The target was a GIY-YIG nuclease family protein from an unclassified Curtobacterium, possibly a single domain of it: MPLSSDERKTYRVYALVDPTNGVPYYVGQTANTLANRRQDHVRKSGNTRKGTWVRGLLSNHLEPQIVLLEELTGHRRDAYEREAYWIRKLRDEGQPLLN

The starting binder was a nanobody (VHH) of 119 residues: QVQLVESGGGLVQAGGSLRLSCTASGRTSSINLMAWFRQAPGKEREFLATVNLQLGTIYYMDSVKGRFTISRDKGKNTVYLQMDSLKPEDTAVYYCTATSFGGGFKTYWGQGTQVTVSS

Folding the sequences together gives this model.
Amino acid sequence: MPLSSDERKTYRVYALVDPTNGVPYYVGQTANTLANRRQDHVRKSGNTRKGTWVRGLLSNHLEPQIVLLEELTGHRRDAYEREAYWIRKLRDEGQPLLN
Amino acid sequence: QVQLVESGGGLVQAGGSLRLSCTASGRTSSINLMAWFRQAPGKEREFLATVNLQLGTIYYMDSVKGRFTISRDKGKNTVYLQMDSLKPEDTAVYYCTATSFGGGFKTYWGQGTQVTVSS
């Protein structure tokens, strides 16, 4: 049964990867489309290690690619929990995440 | 694991066209990207183009944009590289790659197919 204030959304947990070899450097989550979220990362420079990596790609005429890891329907907190799971999983596998 | 087979290479005159194919087989369910590279004699391997199999998005290096077109066969793990307006400088071995995720992101390489463009 639905509860009051039960606004559920579809969330996408994703990785940003090097376009030339598919190595993942960042995991995130979004309620937006992956295409839009990828563009956000390309257009907006942050002062984070991920932002520096994206600018490095851009300076070499490359752009990050985005890969869906998991799609879920739920609340933002559910998306954060799955994001954390994927970060741990990929780090345990030796991936060079910048999160 | 994943095997990649390229085909469609050959000899062509400058200004001509070729279409390369690459088919992935084996444990293909986790492939998320496929790409094309080339290596000319005495040169380093060069990335050309990639397609995201989940979203269909495509990226080209500037050196081939407008002349080469990457595409895919929906429902199969097959990608194509249509090469138009070929130049002698395009002579190389062309390689297909596939990248998967899951137990670790891995990139698989095909054996390559020779493209020779005569003047």

The site centred on a hydrophobic patch formed by target Val17, Pro24, Val67, Leu69 and Leu90. Around it lay the loop from Pro19 to Gly22, the stretch from His61 to Leu68, which offered backbone groups for hydrogen bonding, and a helix bearing Lys89 and Glu93. At the start, the binder's CDR3 laid Phe101 and Phe105 on the patch, its CDR1 touched target Gln65 and Val67, and its CDR2 bonded to the accessible backbone. Numbering is sequential along each chain and follows no antibody scheme.

All structures and binding outcomes described here were predicted by a model, and none was measured. Each variant was made from the best design so far and compared with it.

The mutation T107K, in CDR3, was predicted to improve binding and was kept. Threonine had formed a hydrogen bond to the backbone of target Asn21, and lysine did the same, so that bond did not explain the gain. Elsewhere, binder Phe101 reached target Val17 and Pro24, and binder Phe105 met target Gly22, while framework Phe37 left target Thr20. The benefit may have come from a better seating of CDR3 on the patch.

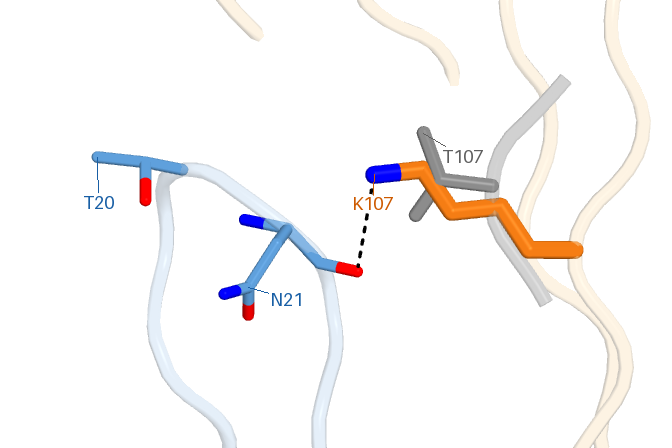
T107K beside target Thr20 and Asn21, with the old side chain in gray, the new one in orange and target residues in blue. Throughout, dashed lines are the polar contacts of just the one model drawn; a bond that most other predictions lack is treated as absent in the text.

A variant combining T50N in CDR2 with F105L in CDR3 came out behind in the prediction. Where threonine had only grazed the target, Asn50 bonded to target Gln65 and the backbone of Pro19. Binder Phe105 had by now been lying against target Gly22, Val23, Pro24 and Gln95, and leucine packed only on Gln95, though it kept a backbone hydrogen bond to target Glu93. Binder Lys107 also lost its bond to target Asn21. These losses probably outweighed the new polar contacts.

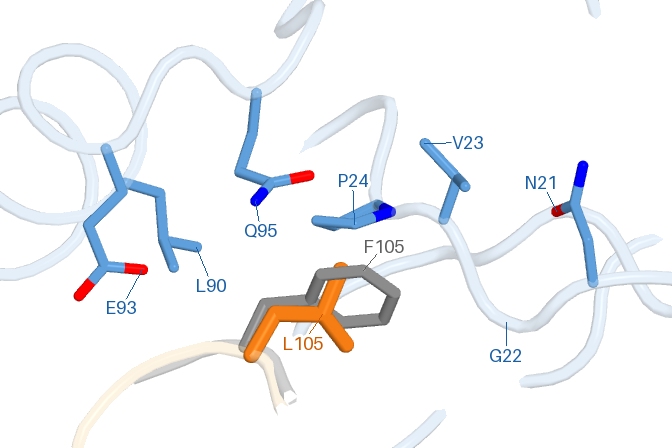
F105L with target Asn21 to Pro24, Leu90, Glu93 and Gln95.

With L33F in CDR1 and F105G in CDR3, predicted affinity was lower. Phe33 preserved leucine's contact with target Val67 and added Gly22, but Gly105, having no side chain, merely brushed target Val23. The binder's hydrogen bonds to the target loop were rearranged, and binder Asn32 came away from target Val67. Removal of the ring at 105 was the likelier cause, although the two mutations were not separated.

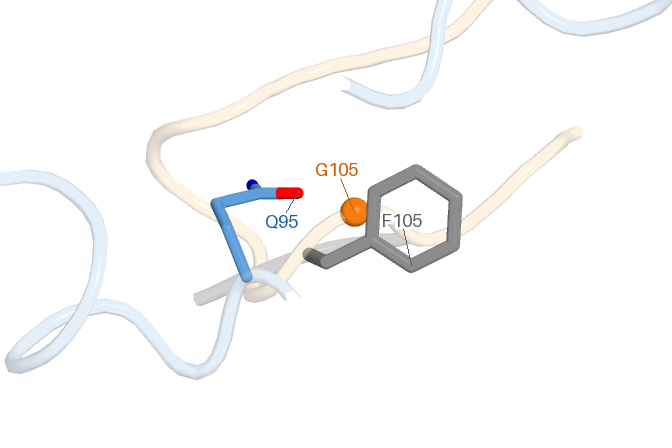
F105G near target Gln95, with the old binder laid onto the new pose.

K107S was predicted to impair binding. Serine still bonded to the backbone of target Asn21, but binder Phe101 lost target Val17 and Pro24, the contacts that had arrived with lysine, and the framework contacts shifted. Since threonine, serine and lysine all bonded to the same residue, lysine's advantage presumably lay in its length or charge, perhaps through the placement of the rest of CDR3.

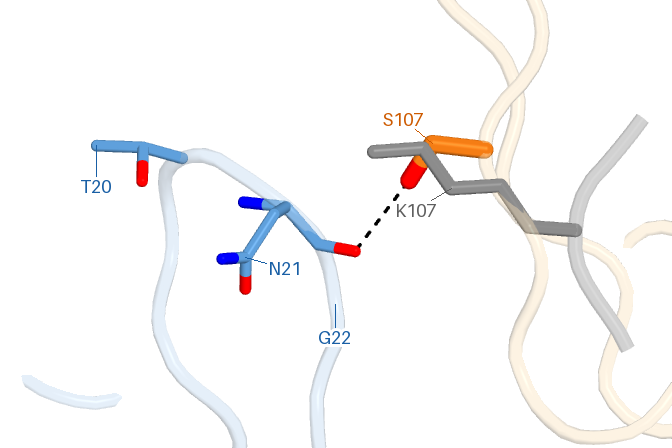
K107S next to target Thr20, Asn21 and Gly22.

Q54L, in CDR2, left predicted binding essentially unchanged and was not carried forward. Glutamine had made a hydrogen bond to the backbone of target Leu68, whereas leucine, whose side chain cannot form one, only skimmed target Leu34 and Leu68. The bond appeared to be worth little, as often happens when water can satisfy both partners about equally well.

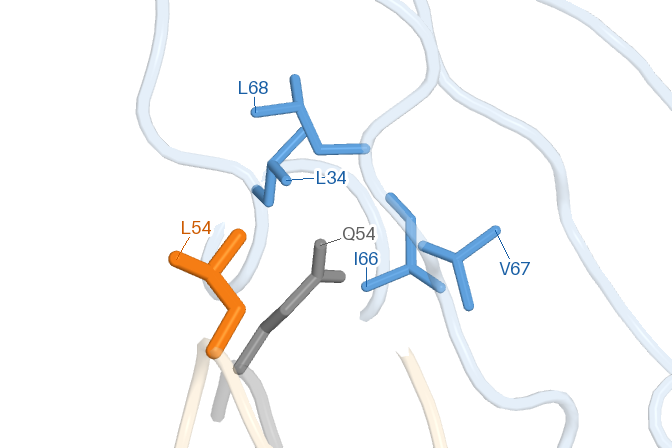
Q54L with target Leu34, Ile66, Val67 and Leu68.

The variant carrying Y59K in CDR2 and G103V in CDR3 was less likely to bind, by the model. Both original residues had been in only marginal contact with the target. Lys59 formed a salt bridge with target Glu63, and the backbone of Val103 bonded to target Lys89, so the contacts alone did not explain the result. The cost of desolvating charges, or the strain of a branched residue in place of a flexible glycine, may have exceeded those gains.

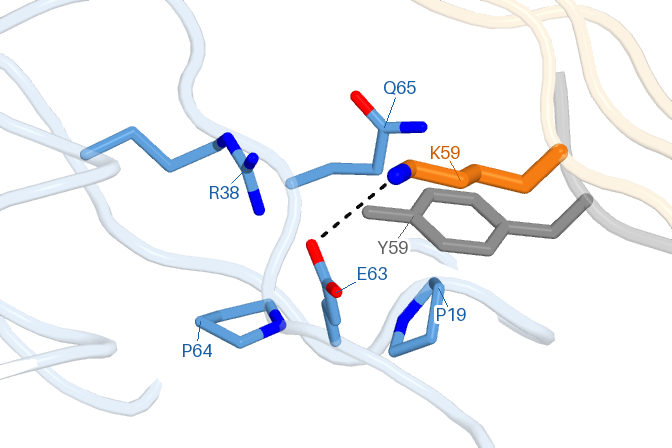
Y59K among target Pro19, Arg38, Glu63, Pro64 and Gln65.

The adjacent CDR3 mutations G104F and F105Y came out far behind in the prediction. Gly104 had sat lightly against target Trp86, Lys89 and Glu93, while Phe105 covered the target from Gly22 to Pro24. The model could not place the variant on the target reliably, so no new contacts could be read. A bulky ring at 104 may have had no room beside the helix, but the added hydroxyl at 105 could also have contributed.

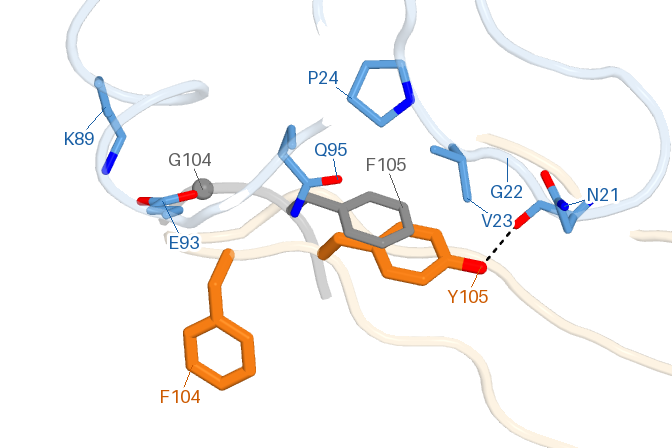
G104F and F105Y with target Asn21 to Pro24, Lys89, Glu93 and Gln95.

Predicted binding was reduced by F101R, in CDR3. The phenyl ring had spanned target Val17, Pro24, Val67, Leu69 and Leu90, and arginine exchanged all of this for a hydrogen bond to the backbone of target Leu68. Binder Phe105 moved from target Gly22 and Val23 onto Val67 and Leu69, without making up the loss. As a lone mutation, this was direct evidence that the model preferred the ring here, probably because a nonpolar patch offers a charged group little in return for its water.

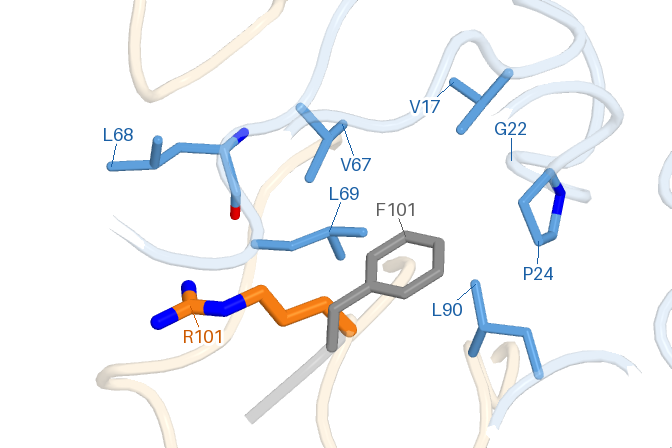
F101R with target Val17, Pro24, Val67, Leu68, Leu69 and Leu90.

T99V, also in CDR3, gave a higher predicted affinity and joined T107K in the best design so far. Threonine had rested on target Gly22, and valine made only faint contact with Asn21 and Gly22, so no new contact accounted for the improvement. Valine has nearly the shape of threonine, with a methyl in place of the hydroxyl. It may have spared the binder a partly buried polar group or better supported the loop.

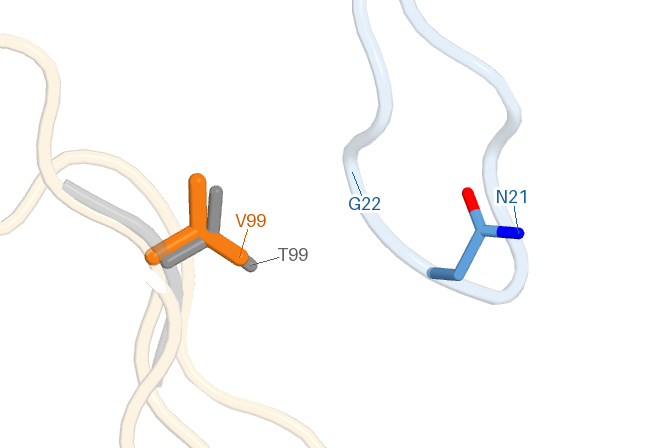
T99V beside target Asn21 and Gly22.

Together, the CDR2 mutations N52G and T57V were predicted to impair binding. Glycine gave up the hydrogen bond from Asn52 to the backbone of target Ile66. Val57 replaced threonine's side-chain bond to target Gln65 with packing and a bond from its own backbone. Other CDR2 residues gained contacts with target Pro19, Ala35 and Arg38, but binder Leu33 left target Val67 and binder Gln54 released target Leu68. One reading was that Asn52 had held CDR2 in register with the target strand.

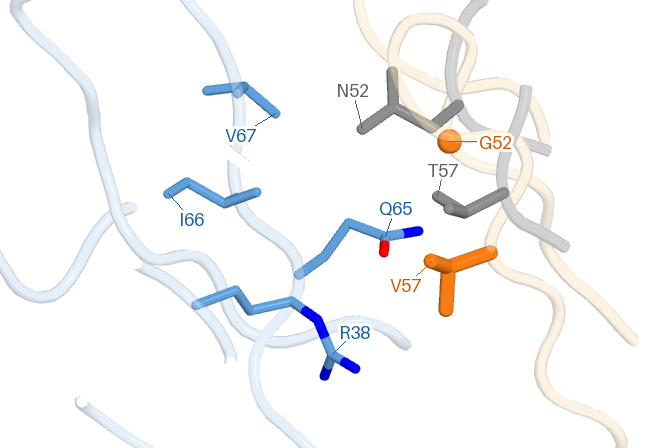
N52G and T57V with target Arg38, Gln65, Ile66 and Val67.

Pairing T57G in CDR2 with G103I in CDR3 lowered predicted affinity. Gly57 lost the hydrogen bond to target Gln65, and binder Gln54 no longer lay against target Leu68. Ile103, like valine before it, gained a backbone bond to target Lys89, which glycine had scarcely touched. Both branched residues at 103 had thus appeared in losing variants, although each came with another mutation that could have been responsible.

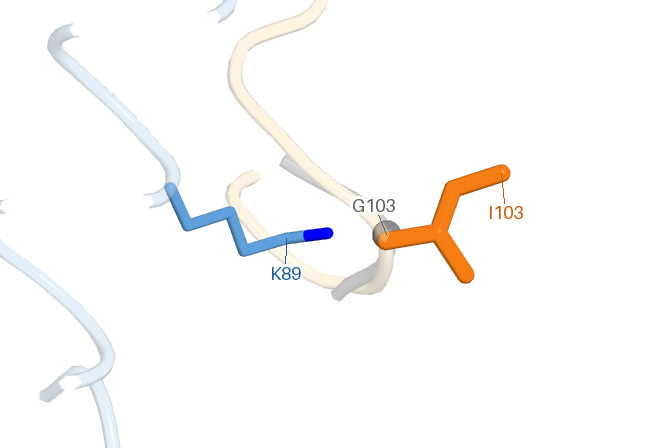
G103I near target Lys89.

F105R made the design far less likely to bind, by the model. Arginine stayed against target Gly22 and Val23, kept the backbone bond to Glu93 and added hydrogen bonds to the backbone of Asn21 and Gly22. It did not reproduce the ring's packing on target Pro24 and Gln95, and other packing was lost too, including that of binder Phe101 on target Leu90. Extra hydrogen bonds were apparently a poor substitute for a well-fitted aromatic surface.

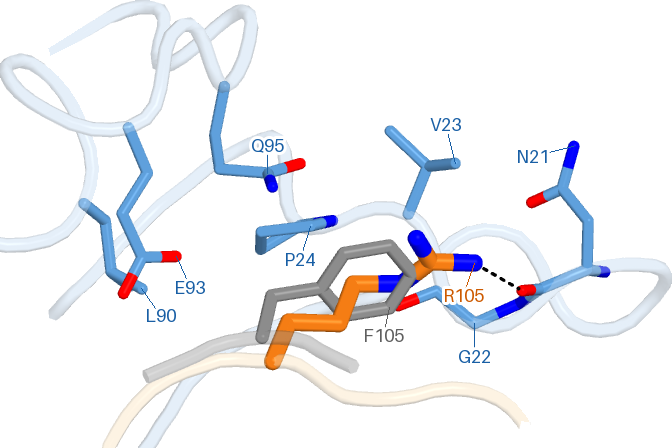
F105R with target Asn21 to Pro24, Leu90, Glu93 and Gln95.

The combination of L55M in CDR2 and F105S in CDR3 came out behind in the prediction. Methionine extended leucine's contact with target Leu34 to Ala35 and Ile66. Serine bonded to target Glu93 and Gln95 but gave up the ring's hold on Gly22, Val23 and Pro24, and binder Phe101 again lost target Leu90. The pattern matched the other replacements of Phe105, and any benefit from methionine could not be judged separately.

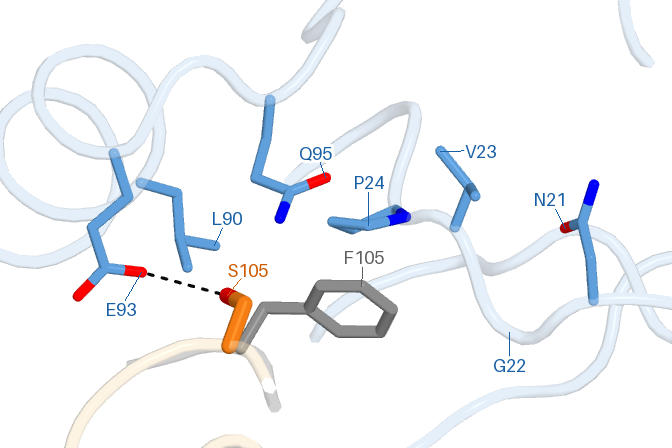
F105S with target Asn21 to Pro24, Leu90, Glu93 and Gln95.

With K107W, predicted binding was reduced. The indole lay against target Asn21, but the hydrogen bond to that residue's backbone was gone. Lysine had now outperformed two small polar residues and a large aromatic one, which suggested that size alone was not its merit and that a flexible chain with a charged tip suited this edge of the site.

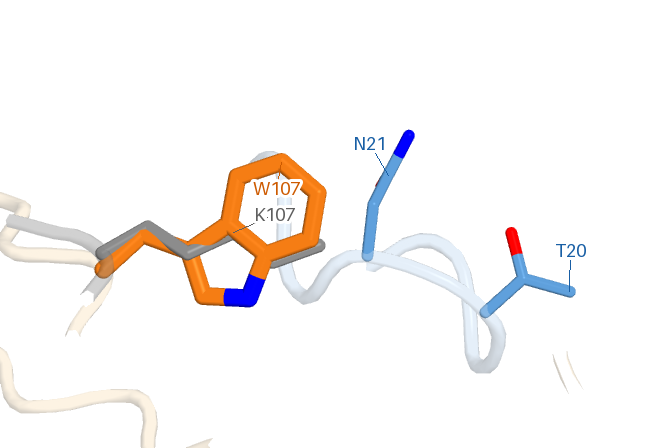
K107W beside target Thr20 and Asn21.

L33I in CDR1 with F101L in CDR3 gave a much lower predicted affinity. Isoleucine touched target Val67 just as leucine had. Leu101 retained target Pro24, Val67 and Leu69 but fell short of Val17 and Leu90, and binder Asn32 lost a bond to the backbone of target Leu68. Position 101 seemed to need the breadth of a ring as well as its hydrophobicity, although the altered branching at 33 may have shared the blame.

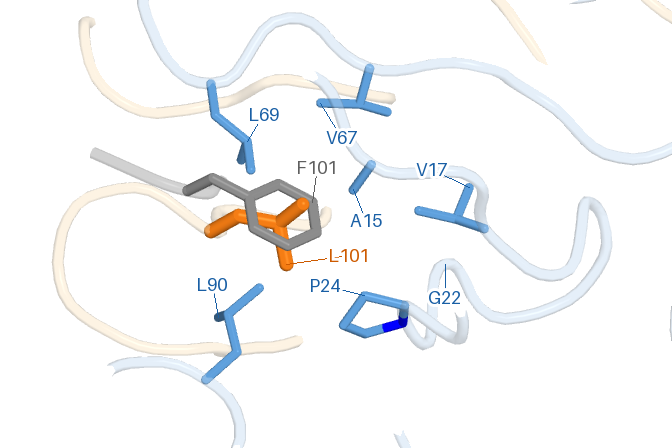
F101L with target Val17, Pro24, Val67, Leu69 and Leu90.

The variant with L33F in CDR1 and N52I in CDR2 was predicted to impair binding severely. Phe33 lay on target Asn21 and Gly22 instead of Val67, and binder Phe101 lost target Val17. Isoleucine could not supply asparagine's hydrogen bond to the backbone of target Ile66 and hardly engaged the strand. Crowding by the larger ring and loss of the polar anchor were both plausible causes.

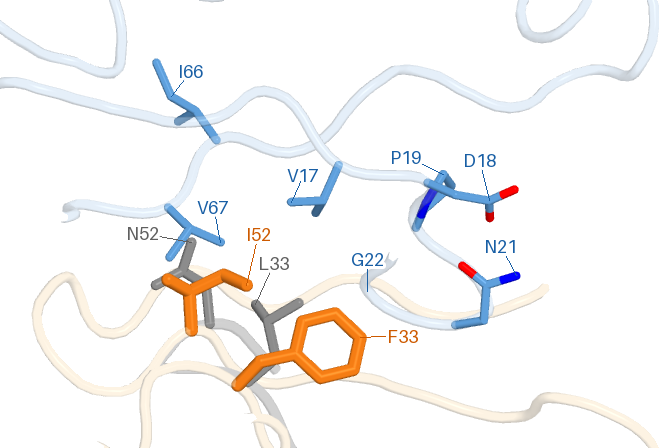
L33F and N52I with target Val17, Asn21, Gly22, Ile66 and Val67.

Y59D in CDR2 with G102L in CDR3 came out far ahead in the prediction, and both mutations were kept. Tyrosine had rested on target Leu62 and bonded to the backbone of His61. The shorter aspartate fitted against target Pro19 and Leu62 and formed hydrogen bonds to Gln65 and the backbone of Glu63. Binder Leu33 shifted from target Val67 to Val17 and Gln65, binder Thr57 met target Arg38, and binder Asn32 and Gln54 released the backbone of target Leu68.

Leu102, like the glycine it replaced, made no lasting contact with the target. The contacts therefore pointed to Asp59, but leucine could have helped by restricting the shape of CDR3, and the credit could not be divided.

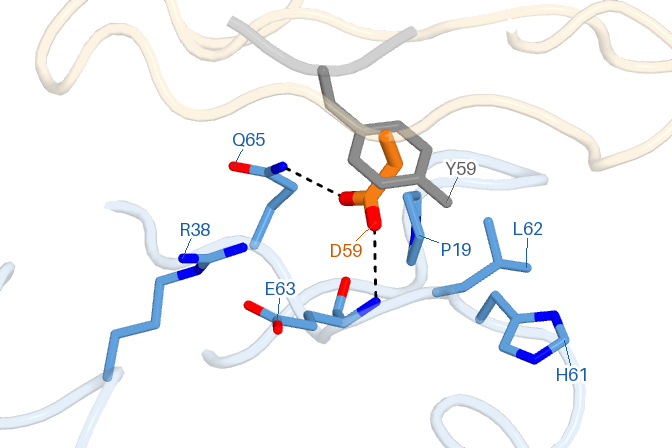
Y59D among target Pro19, Arg38, His61, Leu62, Glu63 and Gln65.

N32W, in CDR1, sharply reduced predicted binding. Tryptophan kept asparagine's contact with target Val67 and reached Val17, and binder Gln54 regained its bond to target Leu68. However, binder Leu33 lost target Val17, binder Phe105 lost target Ala15, and framework Phe47 lost target Pro19. The indole seemed to compete for a surface that its neighbours already covered.

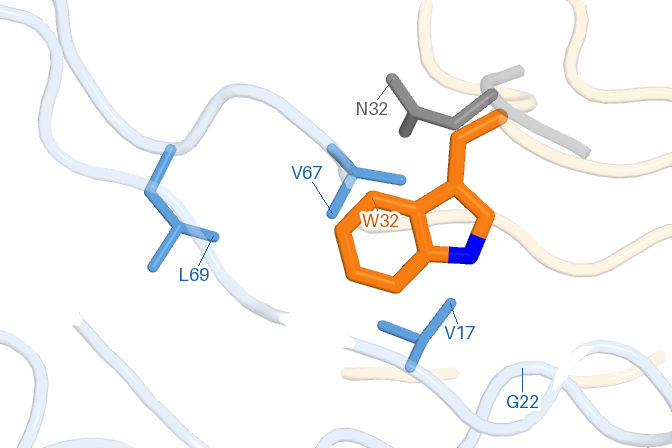
N32W with target Val17, Gly22, Val67 and Leu69.

With N52S and D59W, both in CDR2, the design was far less likely to bind, by the model. Asn52 had bonded to target Gln65 and the backbone of Ile66, whereas the shorter serine only grazed Gln65. Tryptophan lay on target His61 and Leu62 without any of aspartate's hydrogen bonds. Binder Leu33 slipped from target Val17 back to Val67, and framework Asp62 lost its packing on target His61. The pair had dismantled much of the polar network around target Gln65, the probable reason for the decline.

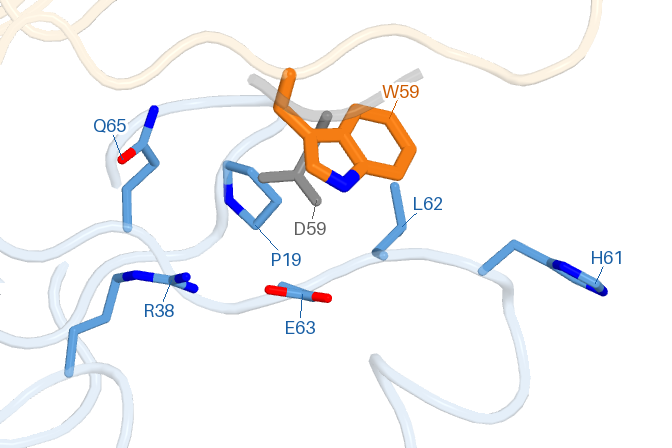
D59W among target Pro19, Arg38, His61, Leu62, Glu63 and Gln65.

The best design overall carried Y59D, T99V, G102L and T107K. It came out far ahead of the starting nanobody in the prediction, and its interface was modelled with confidence.

Its sequence was: QVQLVESGGGLVQAGGSLRLSCTASGRTSSINLMAWFRQAPGKEREFLATVNLQLGTIDYMDSVKGRFTISRDKGKNTVYLQMDSLKPEDTAVYYCTAVSFLGGFKKYWGQGTQVTVSS

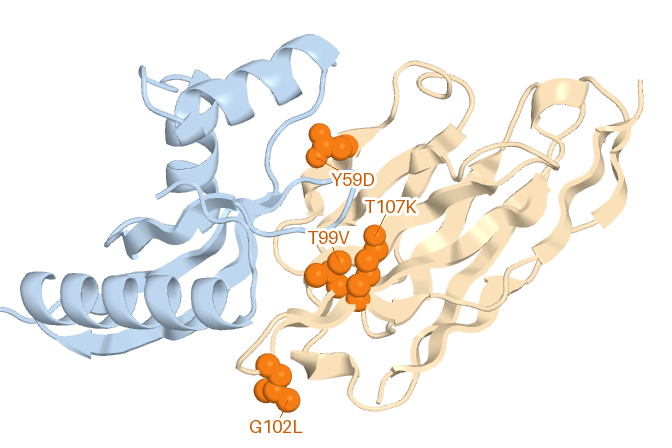
The final complex, with the target in pale blue, the binder in pale orange and the side chains that differ from the start as orange spheres.

The predictions favored a binder that covered the target's hydrophobic patch with phenylalanines at CDR3 positions 101 and 105. In the final design, Phe105 lay on target Ala15, Val17, Pro24, Val67, Leu69 and Leu90, with Phe101 alongside on target Leu69 and Trp86. The rings shifted between designs, but every variant that replaced either fell behind. Beside them, the model preferred the moderately sized Asn32 and Leu33, valine at 99 against target Gly22, and lysine at 107 reaching the backbone of target Asn21.

In CDR2, the predictions favored compact polar side chains. Asn52, Thr57 and Asp59 all bonded to target Gln65, and Asn52 and Asp59 also held the target backbone at Ile66 and Glu63, respectively. This preference, like that for leucine at 102 and glycine at 103 and 104, rested on paired mutations, while position 54 accepted glutamine and leucine about equally. The changes to avoid, by the model, were arginine or smaller residues in place of either phenylalanine, large aromatics at 32 and 107 and probably at 33, and substitutions that broke the bonds around target Gln65. New hydrogen bonds did not rescue any variant that had given up an aromatic ring on the patch.